Side-chain swaps in a nanobody against a tail protein

Target, a tail protein or one domain of it: MSNETDNVITLETPIKRGEQLINSVTLMKPNAGTLRGLSLASVANADVDALIKVLPRITSPSLTEQEVGALDLVDMVALAGKVVGFLSPASAQ

Starting nanobody, numbered sequentially along the chain: QVQLQESGGGLVQAGGSLRLSCAASGSTSGILVMGWYRQAPGKQRELVAAIVITGSPLYANSVKGRFTISRDNAANTVYLQMNSLKPEDTAVYYCNVMRELGSGSLKNYWGQGTQVTVSS

Structure prediction before any mutation:
């Protein structure tokens, strides 16, 4: 069975890497190892400093911390929503 | 399908306050973010404030310290308390909901907008 790739976020402001643009990123669900060195509470609350540290670990293509810190606010909000969604299992179903 | 009902807009003098409300109804399971955007004539729509399901707010720099976003999760309602209003805050304000579908995709839903006019 193939995996659905609907954890894709299309960036309103693409990230520029030289002459190439990153127009979208796929987010992968974190596990405990992914959060090593980070506060689970800070990530679950979508604290910006925590997102800057965790998003490089869970995005494909993998974003740098500098790129995450420079995201348009609208794109940061969408990514924050997905992170919180991964960590908040209860409301679906 | 999410339906959004905004209220609370109007005309106010500079320095005044308004409180916007937006109630979401319909398929509200999976709402992860609620927020407010605004669009002034001749400008692009911009984010004003957003609040994630955990209650952590994010604000545009232009409104920090003056606007407060909050939500009532049981009522699926988001509020924007706007204090110390300036003529530059004049815009149509749109409620926005980001809902995660069963597939994992985020879908945006928009209200019809409520006019806020701040006179000098």
């Amino acid at each position: 069975m193939s995996n659905e790739t609907d954890n894709v976020i299309t960036l309103e402001t693409p990230i520029k890497r030289g002459e190439q643009l990153i127009n979208s990123v796929t987010l992968m669900k974190p596990n405990a190892g992914t959060l090593r060195g980070l506060s689970l509470a800070s990530v679950a609350n979508a604290d910006v400093d925590a997102l800057i540290k965790v998003l490089p670990r869970i995005t494909s293509p993998s974003l740098t911390e500098q790129e995450v810190g420079a995201l348009d606010l609208v794109d940061m909000v969408a990514l924050a929503g997905k992170v919180v969604g991964f960590l908040s299992p209860a409301s679906a179903q | 399908q999410v339906q959004l009902q905004e209220s609370g807009g109007g005309l106010v003098q500079a320095g005044g306050s308004l409180r916007l409300s937006c109630a979401a109804s319909g398929s509200t399971s999976g709402i992860l973010v609620m927020g407010w955007y605004r669009q002034a004539p001749g400008k692009q729509r911009e984010l004003v404030a957003a609040i994630v399901i955990t209650g952590s707010p994010l604000y545009a720099n232009s409104v920090k310290g003056r606007f407060t976003i909050s939500r009532d999760n049981a009522a699926n309602t988001v509020y924007l308390q706007m204090n110390s209003l300036k003529p530059e805050d004049t815009a149509v304000y749109y409620c926005n909901v980001m809902r995660e579908l069963g597939s994992g995709s985020l879908k945006n839903y928009w209200g019809q907008g409520t006019q806020v006019t701040v006179s000098s």

All structures and effects described here were predicted by computation, and none was measured in the laboratory.

1. The first variant, S29→Q/T54→M, strengthened the modelled interaction and became the baseline. Position 29 in CDR1 had no lasting contact before or after. In CDR2, T54 had rested against target A44, whereas methionine only grazed A44, N45 and V84. Elsewhere the binder gained contacts with target V74, A80 and K82 but lost a backbone hydrogen bond to D6, so neither swap clearly explained the gain.

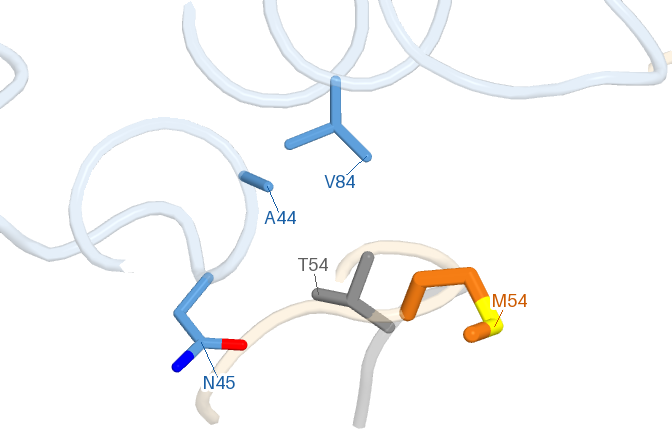
T54→M near target A44, N45 and V84, with the old side chain gray, the new one orange and target residues blue. The close-ups each come from a single predicted structure, whose polar contacts are dashed; only those that persist from model to model count as bonds in the text.

2. V52→E made the modelled interaction far weaker, and the baseline stayed. This CDR2 valine had sat against A80, G81 and V84 on a target helix; with glutamate, the complex could not be placed reliably. That nonpolar patch probably offered nothing to compensate a buried charge.

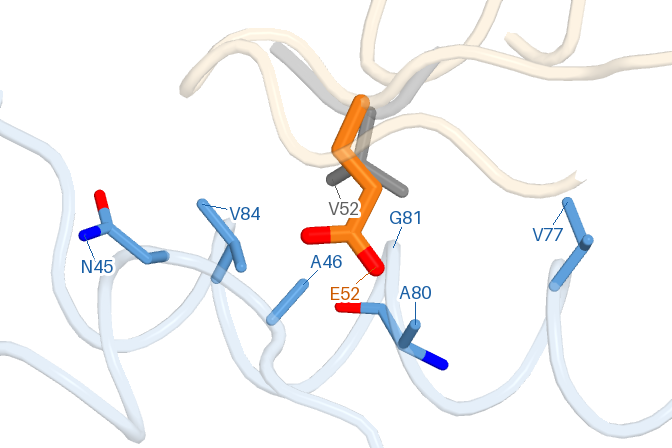
V52→E laid onto the earlier pose, with target A46, A80, G81 and V84.

3. With S56→T/L58→V/G102→P, the modelled interaction grew stronger, and all three swaps were carried forward. In CDR2, T56 kept the serine's hydrogen bonds to the backbone of target N45, while V58 touched target L73 as well as the leucine's partner, V77. In CDR3, P102 brushed target T5, where glycine had made no lasting contact. Broader nonpolar contact or a stiffer loop may have helped, but the effects were not separated.

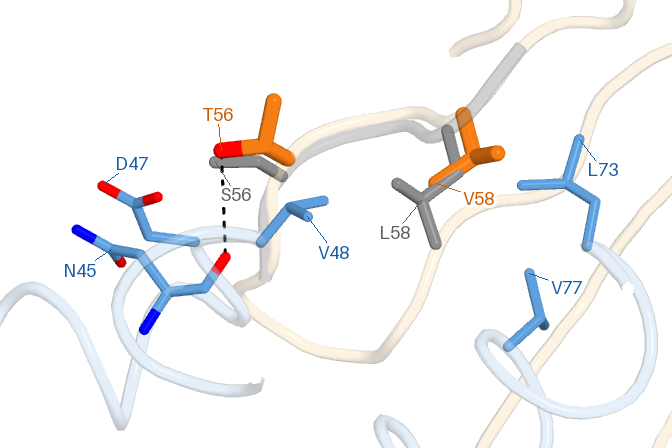
L58→V and S56→T with target N45, V48, L73 and V77.

4. L32→R/L106→E left the modelled interaction much weaker and was dropped. L32 in CDR1 had lain against target G81 and K82, and L106 in CDR3 against I9, A78 and K82. The variant had no dependable binding arrangement. Both swaps put charge where a leucine had covered largely nonpolar surface, so either could have been responsible.

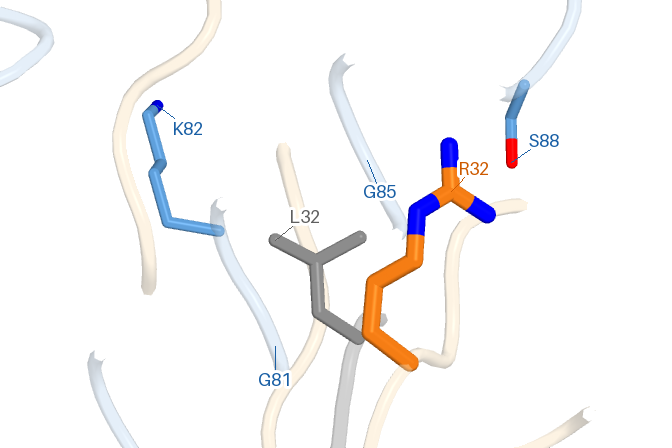
L32→R beside target G81, K82, G85 and S88.

5. After I53→V/T56→D/E100→Q, the modelled interaction weakened sharply, leaving the baseline unchanged. I53 in CDR2 had touched target V84, T56 had bonded to the N45 backbone, and E100 in CDR3 had formed a salt bridge with target K82. No trustworthy complex emerged, and this variant alone could not show which change mattered.

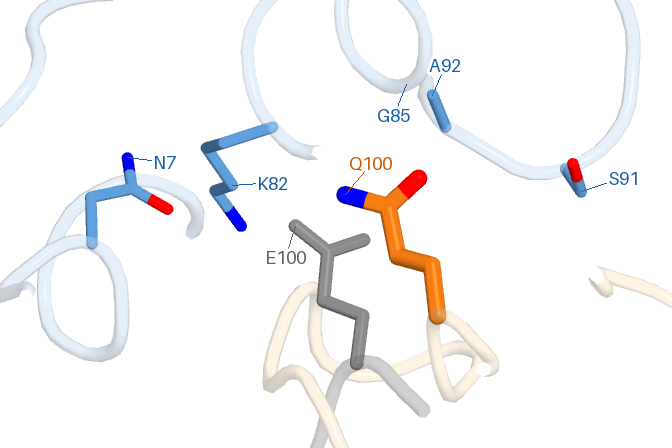
E100→Q with target N7, K82 and G85.

6. V52→N gave a far weaker modelled interaction and was discarded. The valine's fit against target A80, G81 and V84 gave way to an uncertain placement of the whole binder. Asparagine is neutral and fairly small, so together with the glutamate result this suggested that the site disfavored polar groups generally, whether charged or not.

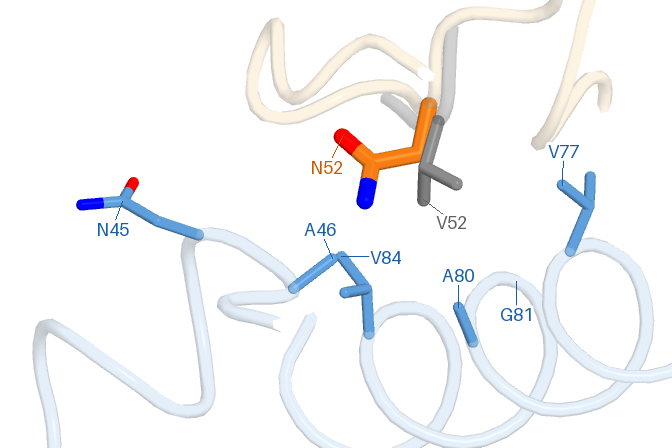
V52→N laid onto the earlier pose, with target A46, A80, G81 and V84.

7. M54→T/S103→T produced a stronger modelled interaction and became the baseline. The restored T54 settled against target V84, where methionine had only skimmed A44 and N45. In CDR3, T103 kept the serine's backbone hydrogen bonds to the target loop at D6 and N7. However, binder V52 lost contact with G81 and V84, and T56 lost one bond to N45. Threonine's branching may have steadied either loop, though the contacts gave no clear explanation.

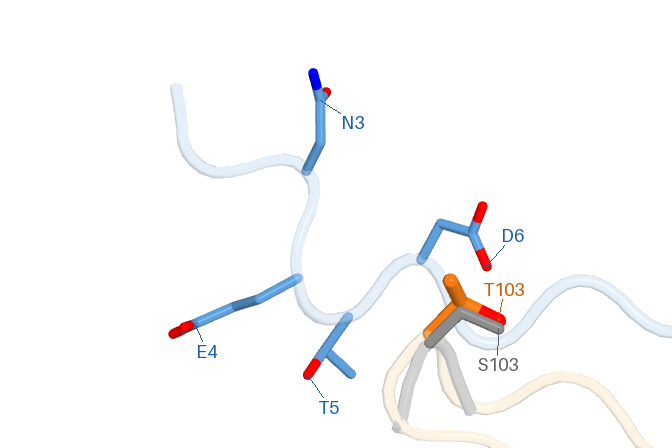
S103→T alongside target N3, E4, T5 and D6.

8. E100→Q alone weakened the modelled interaction greatly and was not kept. Glutamate had paired with target K82, and with glutamine no reliable complex was predicted. The two side chains are nearly the same shape, which pointed to the negative charge as the important feature. This swap could have sufficed for the loss in variant 5.

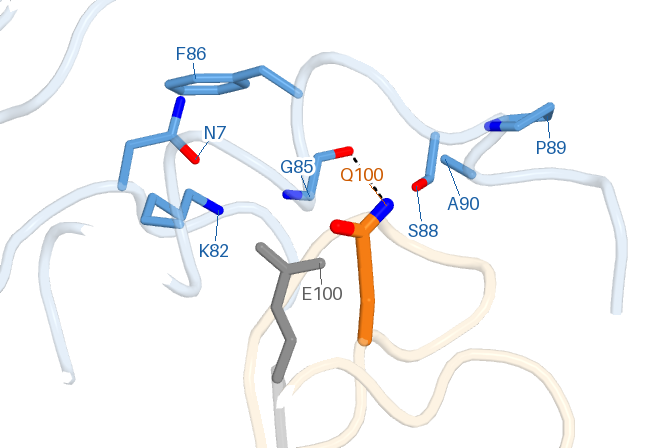
E100→Q near target N7, K82, G85 and F86.

9. The modelled interaction became weaker with V58→F/L106→W, so the baseline held. F58 added target A80 to the valine's contacts with L73 and V77, and W106 added G81 to the leucine's I9, A78 and K82. Meanwhile, binder L32 shifted from G81 and K82 to G85, and I53 left V84. One of the larger side chains may have gained its contacts by displacing other parts of the interface.

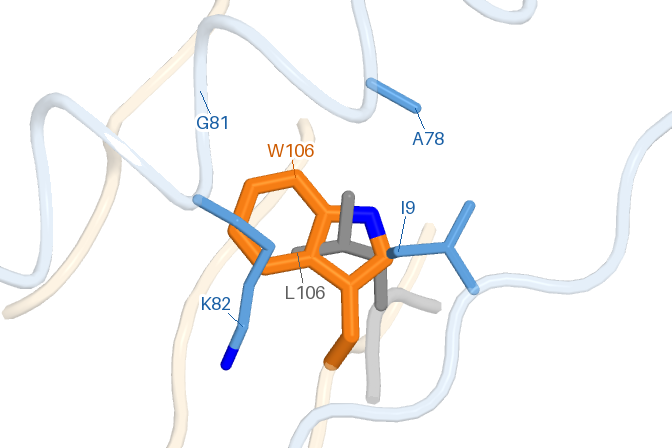
L106→W with target I9, A78, G81 and K82.

10. E100→Q/T103→S also gave a much weaker modelled interaction and was set aside. The baseline had the salt bridge to target K82 and backbone bonds from T103 to D6 and N7, but the variant could not be positioned with confidence. Serine had supported those bonds earlier, making the missing charge the likelier cause.

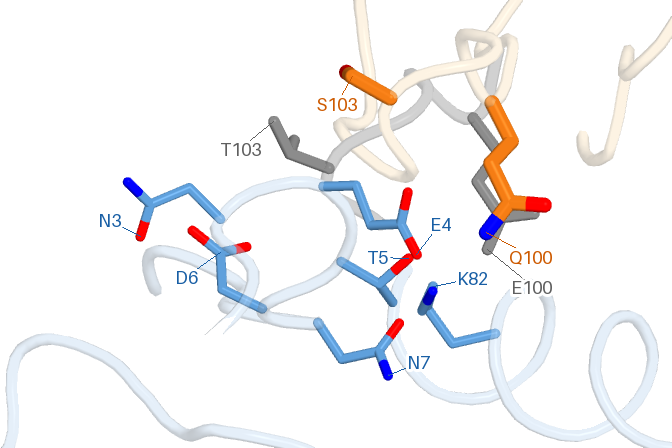
E100→Q and T103→S laid onto the earlier pose, with target D6, N7 and K82.

11. With L32→I, the modelled interaction was far weaker, and leucine was retained. Isoleucine still touched target G81 but lost K82. Binder T103 also lost its backbone bond to N7, although V52 regained V84. Isoleucine is similarly hydrophobic but branches closer to the backbone, so the position appeared to depend on shape as well as nonpolar character.

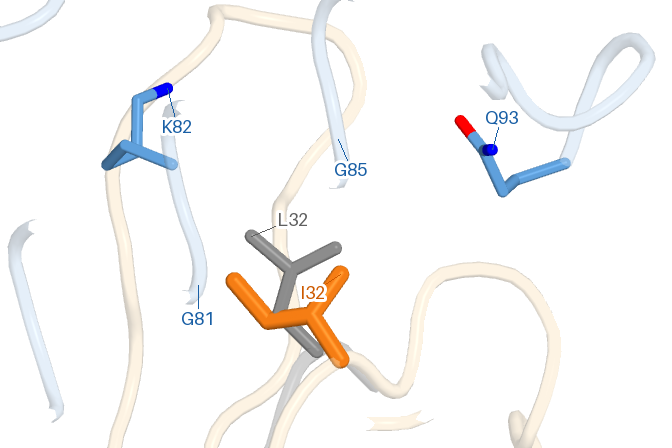
L32→I next to target G81, K82, G85 and Q93.

12. V58→F on its own made the modelled interaction stronger and set a new baseline. The ring kept target L73 and V77 and reached V48 and A80, with no contacts lost elsewhere. It seemed to fill a hydrophobic space between target helices that valine was too short to span. This also implicated L106→W in the loss seen in variant 9.

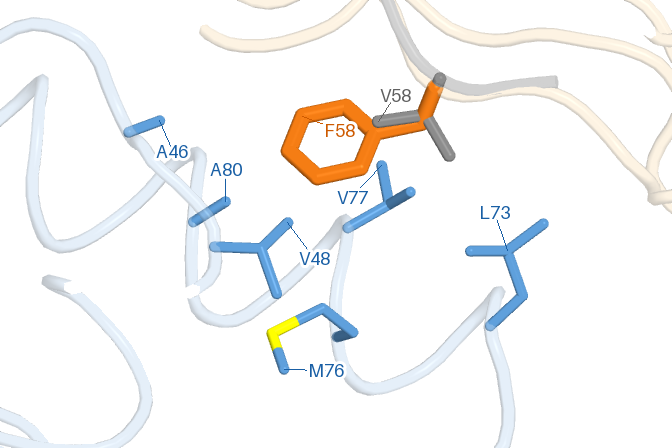
V58→F among target V48, L73, V77 and A80.

13. T103→S/L106→W weakened the modelled interaction substantially and was rejected. S103 only grazed target D6, where threonine had bonded to the N7 backbone. W106 kept I9 and K82 but traded A78 for G81. As in variant 9, binder L32 lost K82 and I53 lost V84, suggesting that tryptophan was too bulky, though the serine may have contributed.

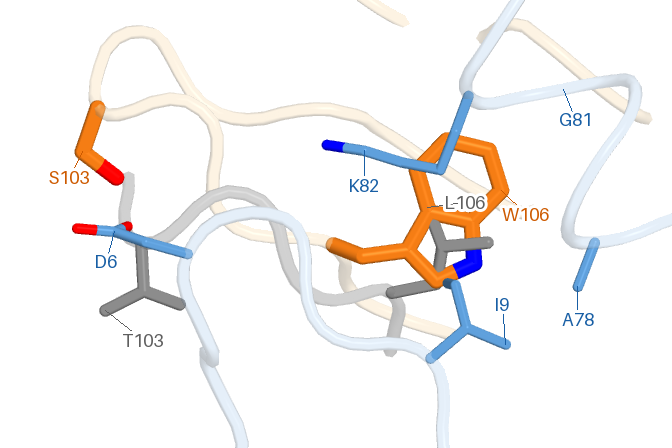
L106→W and T103→S with target D6, I9, A78, G81 and K82.

14. A weaker modelled interaction followed F58→Y/Y59→S, and the baseline remained. The tyrosine at 58 gained a hydrogen bond to the backbone of target A46 and kept V48, V77 and A80, but lost L73. Position 59 in CDR2 only brushed L73 with either side chain. Binder L32 lost K82, framework Y37 lost V74, and T103 lost its bond to N7. The new bond apparently did not offset these losses, which could have come from either swap.

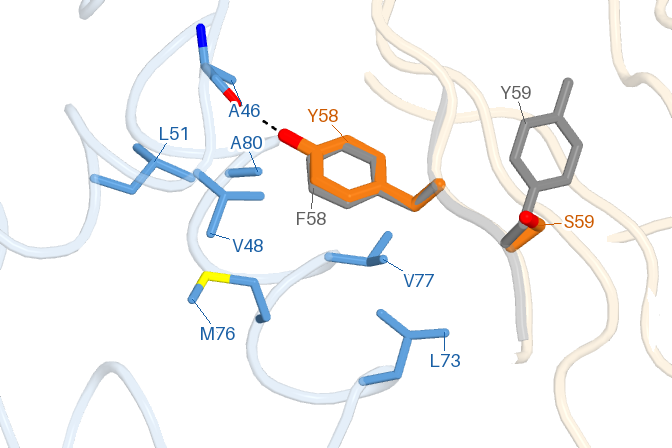
F58→Y and Y59→S with target A46, V48, L73, V77 and A80.

15. L32→A/V52→D/L106→T made the modelled interaction much weaker and was not adopted. The original side chains had covered target G81 and K82, A80 and V84, and I9, A78 and K82, respectively. With both leucines shortened and a charge at 52, no credible complex was found. The aspartate matched the earlier losses with polar residues there, but its share was not isolated.

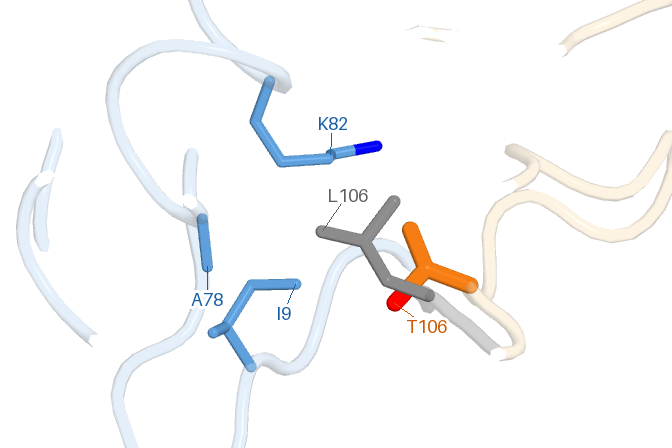
L106→T laid onto the earlier pose, with target I9, A78 and K82.

16. Under T56→N/E100→W, the modelled interaction turned far weaker, so neither swap was kept. N56 bonded to the backbone of target A46 instead of N45. W100 lay against target K82, G85 and F86 but could form no salt bridge, and binder L32 lost G81 and K82. In line with the glutamine result, added nonpolar contact seemed a poor substitute for the charge pair, although N56 may also have mattered.

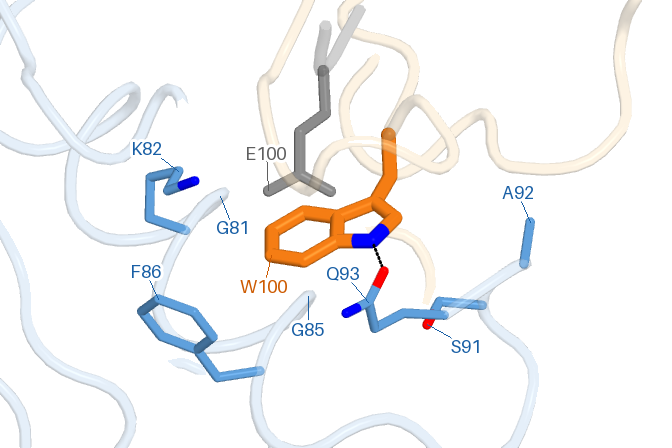
E100→W beside target K82, G85 and F86.

The best design overall was variant 12, whose modelled interaction was far stronger than that of the starting nanobody. It carried S29→Q/S56→T/L58→F/G102→P/S103→T, with position 54 back at threonine. Its interface was predicted with confidence and included a contact between binder Q29 and target Q93.

Final nanobody: QVQLQESGGGLVQAGGSLRLSCAASGSTQGILVMGWYRQAPGKQRELVAAIVITGTPFYANSVKGRFTISRDNAANTVYLQMNSLKPEDTAVYYCNVMRELPTGSLKNYWGQGTQVTVSS

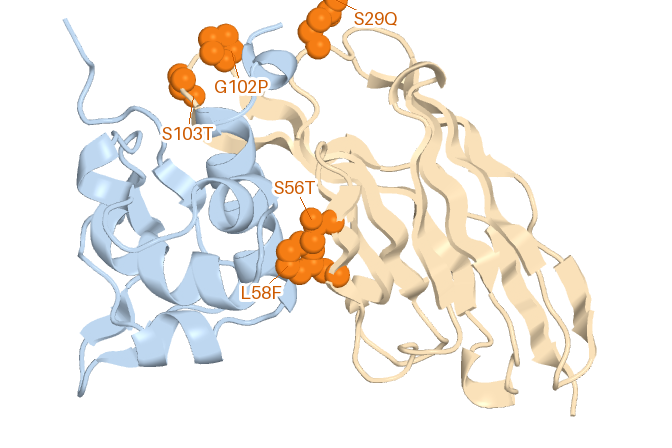
The final complex, with the target pale blue, the binder pale orange and side chains that differ from the start as orange spheres.

For this target, the predictions favor close nonpolar coverage of the helix from L73 to G85, anchored by a salt bridge from binder E100 to target K82. On the binder, they favor leucine at 32 against G81 and K82, leucine at 106 against I9, A78 and K82, and a small hydrophobic residue such as valine at 52. Position 58 has room for phenylalanine, which spans target V48, L73, V77 and A80 and was the only swap to help when made alone. Binder V33, Y37, L47, A50, I53, T54 and M98 complete the cover, while T56, T103 and G104 hydrogen-bond to the target's N45, N7 and K82.

The predictions argue against removing the negative charge at 100, placing polar or charged residues at 52, branching near the backbone at 32 and, less directly, putting tryptophan at 106. They favor adding bulk only where the surrounding contacts survive it.